The binder, an antibody Fv, covers a largely acidic patch on a phage protein. The patch consists of two helices and the loop between them, with a few hydrophobic side chains among the charges and lysines at one edge.

Target sequence: MQLTIKNKDLNTLYRVLDKIKITNMRANRGRAKLLAKVVDKINEYAKDETDLIDMYAAKDKDDKFVIDEHKNIKLADPAKLDELNDLLNELADEEIVIKGGEYSKRFIDFLNFLEECEDEFTSSEIILIDNILEQFEESKKGE

Starting heavy and light chains: VH: EVQLQQSGPELVKPGASVKMSCKASGYTFTLNYIHWVKQKPGQGLEWIGYIKPVLGTTKYNEKFKGKATLTSDKSSSTAYMELSSLTSEDSAVYYCARAKSMQYWGQGTLVTVSA VL: DIVMTQSPATLSVTPGDRVSLSCRASQSIRNYLHWYRQKSHESPRLLIKYADQLVSGIPSRFSGSGSGSDFTLSINSVEPEDVGVYYCQNNYAKPYTFGSGTKLEIK

Residues are numbered sequentially along each chain, not by an antibody numbering scheme. Every structure and binding outcome described here is computed rather than measured.

At the start, heavy CDR-H3 reaches target E115, E116, E118 and E137, while CDR-H1 and CDR-H2 cover the target from D119 to E134. The light chain meets target N112, E116, E137, K140 and E143.

## Trial 1

With heavy Y33→T + light Y50→S, predicted affinity decreases, and the starting design stays. Light Y50 lies against target N112 and E116 and hydrogen-bonds to E116, whereas serine keeps none of these contacts. Heavy Y33 only grazes target E115, and threonine loses even that. The light-chain loss looks more costly, but the pair cannot be separated.

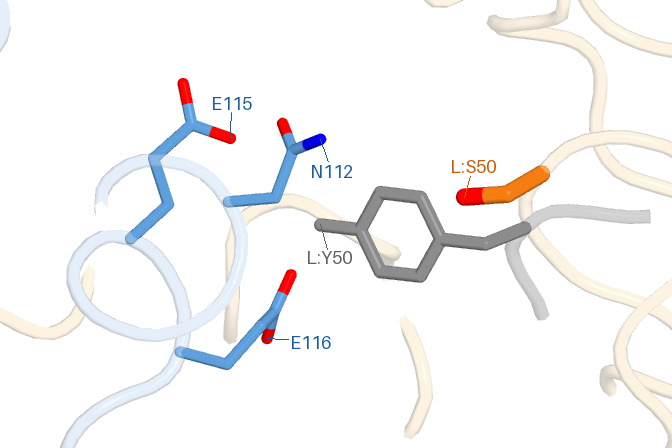
Light Y50→S beside target N112, E115 and E116, with the old side chain gray, the new one orange and target residues blue. Here and below, any dashes link polar atoms that lie close in one sampled model; the text follows the consensus of the predictions, so the two can differ.

## Trial 2

Heavy F29→N is computed to be favorable and is carried forward. In CDR-H1, phenylalanine makes no lasting contact with the target, while the asparagine's backbone hydrogen-bonds to the backbone of target F121. Heavy T30 also settles against target E118 and E120. Since the new bond involves no side chain, the mutation may act through the way the loop sits.

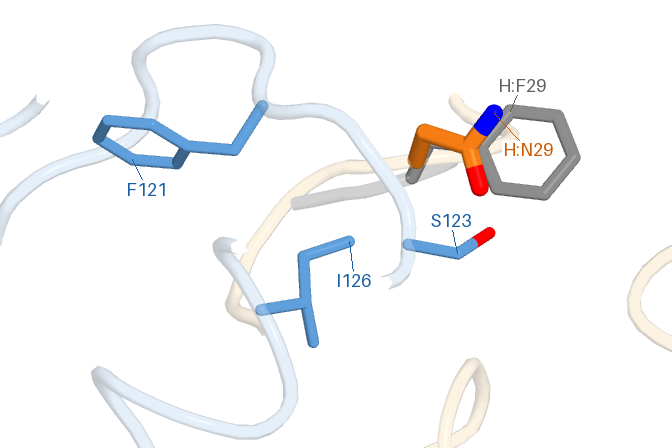
Heavy F29→N with target F121, S123 and I126.

## Trial 3

Computed binding goes down with heavy N29→F + heavy R98→H, so both are dropped. Restoring phenylalanine removes the backbone bond to target F121 and heavy T30's packing. Histidine, shorter than arginine and mostly uncharged, gives up the salt bridge to target E118. The reversal alone could account for the decline, leaving the histidine's share uncertain.

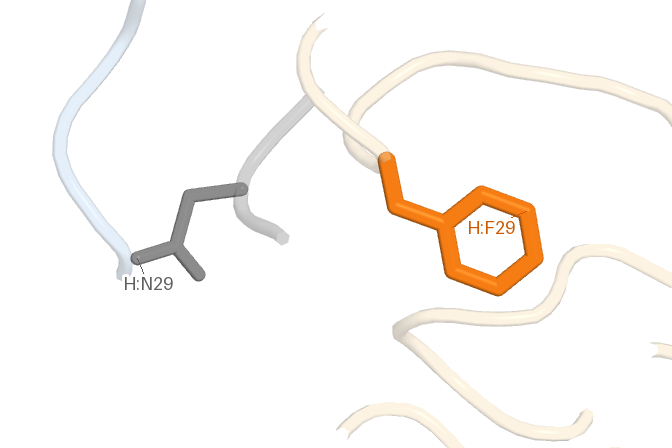
Heavy N29→F, with the old binder laid onto the new pose and no target residue near enough to draw.

## Trial 4

Light Y92→T increases predicted affinity and joins the best design so far. The CDR-L3 tyrosine rests against target K140 and hydrogen-bonds to its backbone; threonine only brushes K140 and E137. Light R30 now lies against K140, perhaps using the freed space, but the contacts do not clearly explain the gain.

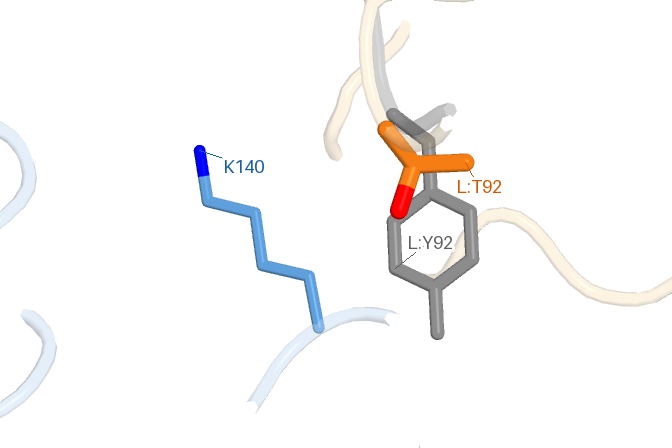
Light Y92→T next to target K140.

## Trial 5

Light T92→D is computed to be unfavorable, and threonine stays. Aspartate makes the same faint contacts with target E137 and K140, forming no salt bridge to the lysine. Light Y50 and Y96 lose their hydrogen bonds to target E115 and E137, respectively. An added negative charge may suit this acidic neighborhood poorly.

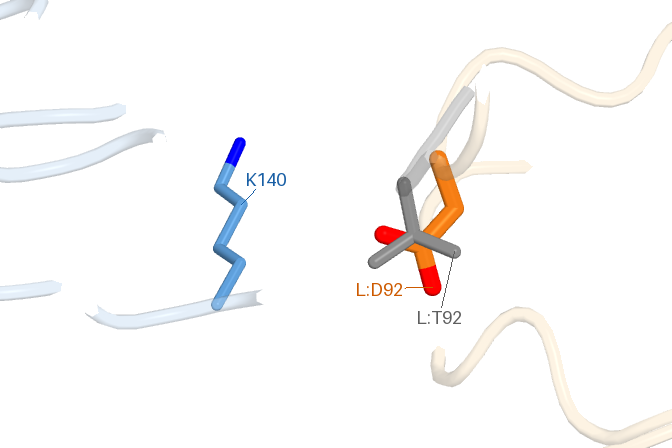
Light T92→D next to target K140.

## Trial 6

For heavy A99→K + light Y32→Q, computed binding goes up, and both are kept. In CDR-H3, alanine hardly reaches target E116 and E118, whereas lysine forms salt bridges with both and hydrogen-bonds to the E116 backbone. In CDR-L1, glutamine preserves the tyrosine's hydrogen bond to target N112 and adds one to K140. Light K49, in the framework, also pairs with target E116. Both mutations make chemical sense, and neither can be credited alone.

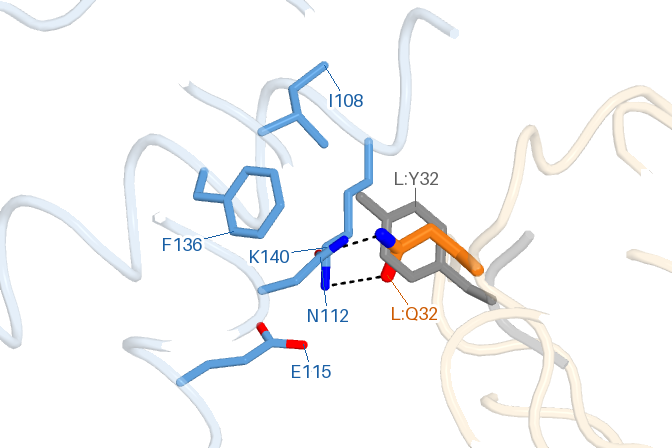
Light Y32→Q among target I108, N112, E115, F136 and K140.

## Trial 7

Heavy T30→S + light Q32→F leaves predicted affinity about the same, and neither is adopted. Serine keeps the threonine's contact with target E118 but not E120. Phenylalanine trades glutamine's hydrogen bonds for packing against target I108, F136 and K140, and heavy K99 loses its salt bridges. Nonpolar contact may be making up for the polar losses.

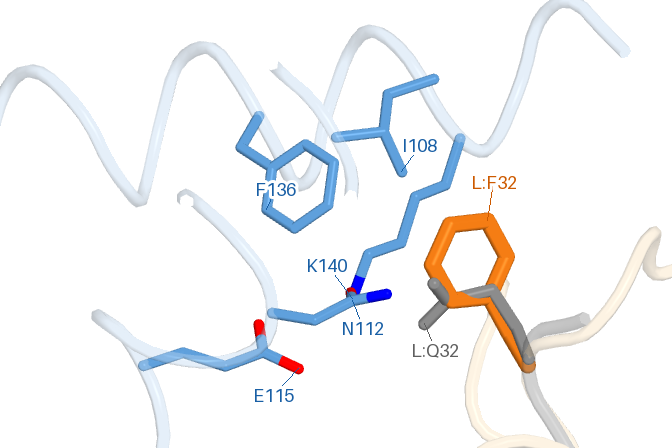
Light Q32→F among target I108, N112, E115, F136 and K140.

## Trial 8

After heavy L31→S, computed binding is essentially unchanged, so leucine remains. It lies against the hydrophobic target residues I129 and L133, which serine only skims. Heavy N32 gains contact with target E118, while heavy K99 again loses its salt bridges. The contacts do not explain why these losses cost so little.

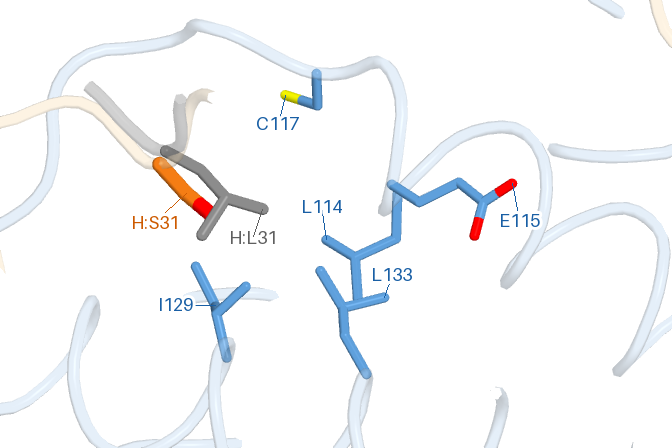
Heavy L31→S near target L114, E115, C117, I129 and L133.

## Trial 9

Heavy Y33→F + heavy S101→G is computed to be roughly neutral and is set aside. Phenylalanine, like tyrosine, makes only marginal contact with target E115. Glycine loses serine's side-chain hydrogen bond to target E116 but retains the backbone one. Light K49's salt bridge to E116 also goes, although new bonds, such as heavy Y104 to target E118, may compensate.

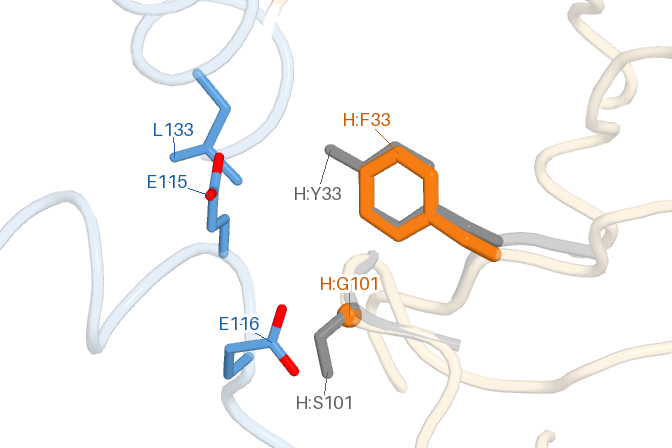
Heavy S101→G + heavy Y33→F with target E115, E116 and L133.

## Trial 10

Predicted affinity decreases with heavy S101→I, and serine stays. Isoleucine keeps the backbone bond to target E116 but puts a branched hydrocarbon against that glutamate in place of a hydroxyl. Light Y50's packing against target E115 and light N91's hydrogen bond to it disappear. Since glycine is tolerated in the previous trial, bulk is a likelier cause than the missing hydroxyl.

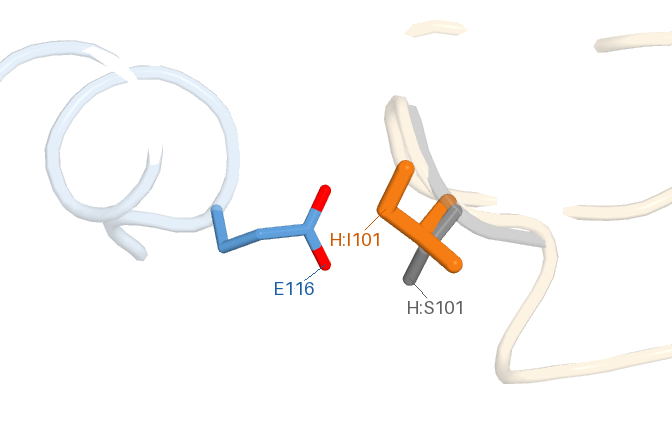
Heavy S101→I beside target E116.

## Trial 11

Light Y50→K is computed to be unfavorable and is discarded. The CDR-L2 tyrosine now spans target N112, E115 and E116. Lysine keeps contact with N112 and forms a salt bridge with E115, but leaves E116 and brings its positive charge near target K140. The new ion pair apparently cannot offset that repulsion and the loss of the ring's broad contact.

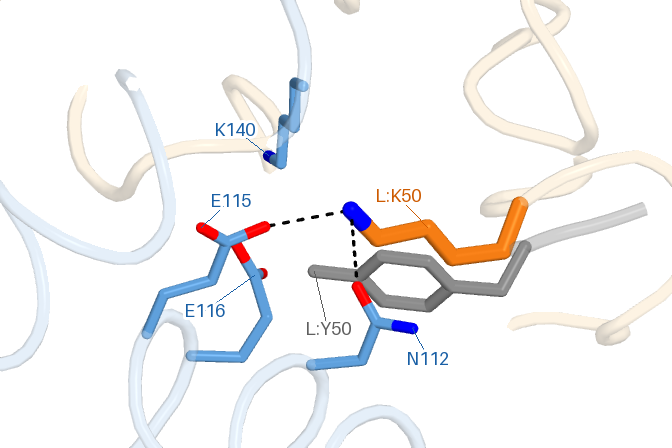
Light Y50→K with target N112, E115, E116 and K140.

## Trial 12

With heavy N29→R + heavy S101→K, computed binding goes down sharply, and neither is kept. Arginine preserves the backbone bond to target F121. Lysine replaces serine's hydrogen bonds to target E116 with a salt bridge, while heavy K99 loses its own bridge to E116 and light Y50 loses packing against target E115 and E116. Crowding at heavy 101 would fit the isoleucine result, though the arginine may contribute.

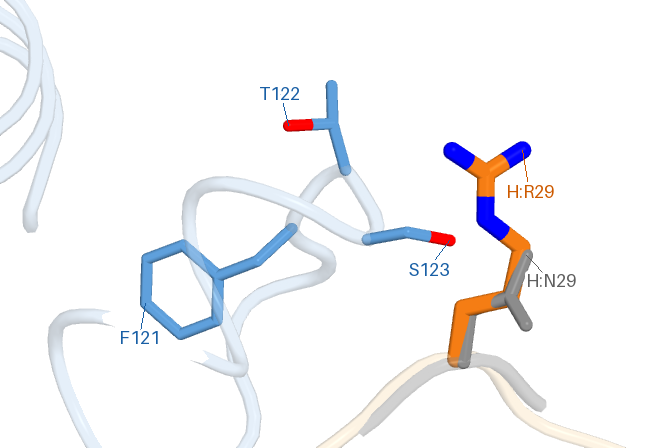
Heavy N29→R near target F121, T122 and S123.

## Trial 13

Light Y96→F makes little difference to predicted affinity, so tyrosine remains. Removing the hydroxyl breaks a hydrogen bond to target E137, and light K94 loses contact with the similarly charged target K141. Either that bond is worth little, or reduced repulsion balances its loss.

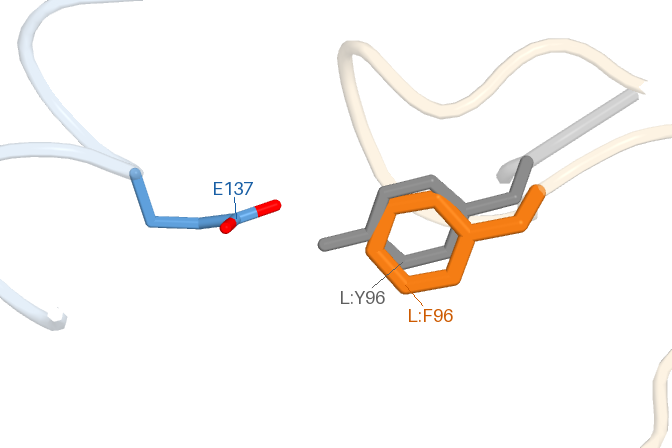
Light Y96→F beside target E137.

## Trial 14

Computed binding holds steady with heavy L55→F, which is not adopted. In CDR-H2, leucine rests against target I126 and D130, and phenylalanine extends that contact to I127. The site seems to accept either hydrophobic side chain without rewarding the larger one.

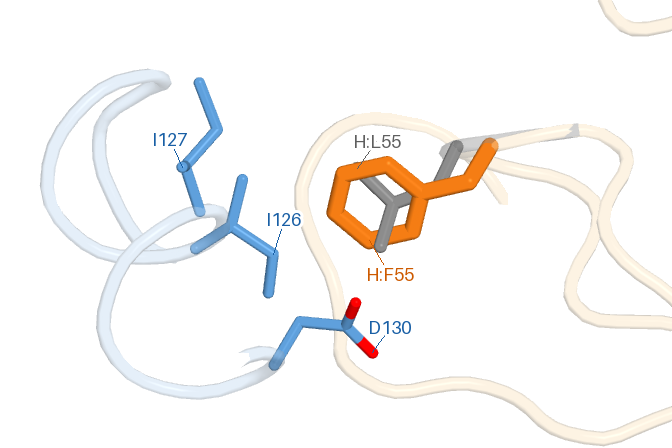
Heavy L55→F with target I126, I127 and D130.

## Trial 15

Heavy N29→G is computed to be about neutral, and asparagine stays. Glycine loses the backbone bond to target F121 and only grazes target E118, D119 and E120. That bond therefore seems dispensable, despite accompanying the gain in trial 2.

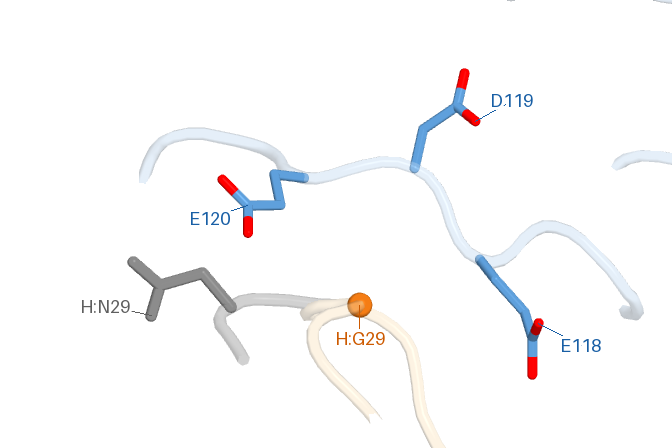
Heavy N29→G near target E118, D119 and E120, with the old binder laid onto the new pose.

## Trial 16

With heavy N29→W, predicted affinity scarcely moves, and asparagine is retained. Tryptophan loses the bond to target F121 and makes no lasting target contact. Heavy T30 gains a hydrogen bond to the backbone of target D119, while heavy K99 loses its salt bridges. Both glycine and tryptophan match asparagine, so neither size nor that backbone bond explains why phenylalanine fares worse.

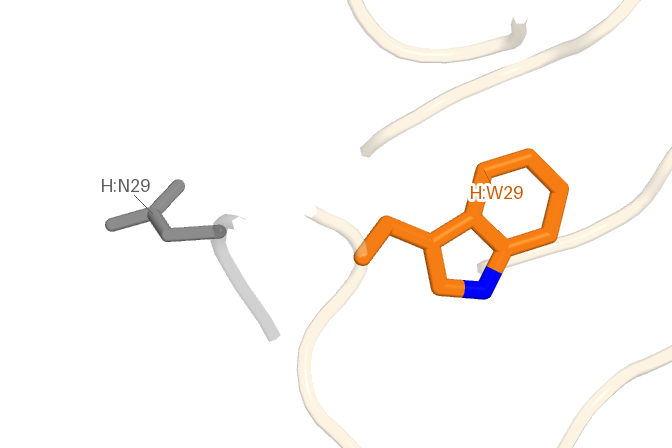
Heavy N29→W, with the old binder laid onto the new pose and no target residue near enough to draw.

## What the target wants

The best design overall comes from trial 6 and carries heavy F29→N + heavy A99→K + light Y32→Q + light Y92→T. Its predicted affinity is far higher than at the start, and its interface is modelled with confidence.

Final sequences: VH: EVQLQQSGPELVKPGASVKMSCKASGYTNTLNYIHWVKQKPGQGLEWIGYIKPVLGTTKYNEKFKGKATLTSDKSSSTAYMELSSLTSEDSAVYYCARKKSMQYWGQGTLVTVSA VL: DIVMTQSPATLSVTPGDRVSLSCRASQSIRNQLHWYRQKSHESPRLLIKYADQLVSGIPSRFSGSGSGSDFTLSINSVEPEDVGVYYCQNNTAKPYTFGSGTKLEIK

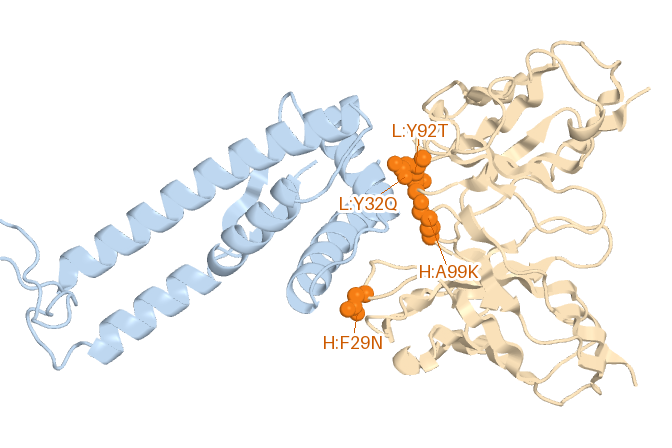
The final complex, with the target pale blue, the binder pale orange and side chains that differ from the start as orange spheres.

The predictions favor positive side chains facing the target's acids: heavy R98, K99 and K100 toward target E115, E116, E118 and E137, and heavy K52 toward target D130 and E134. Their individual contributions remain uncertain, as K99's salt bridges can vanish without a computed cost.

Around target E116, they favor tyrosine at light 50 and a small residue at heavy 101. Near target K140, threonine suits light 92, while light 32 appears to accept glutamine or phenylalanine. Heavy 29 takes asparagine, glycine or tryptophan, and heavy 55 takes leucine or phenylalanine against target I126. Heavy L31 and the hydroxyl of light Y96 appear replaceable.

The predictions argue against phenylalanine at heavy 29, aspartate at light 92, bulk at heavy 101 and lysine at light 50. Even on this acidic surface, a new salt bridge is not predicted to help when it displaces the contacts around it.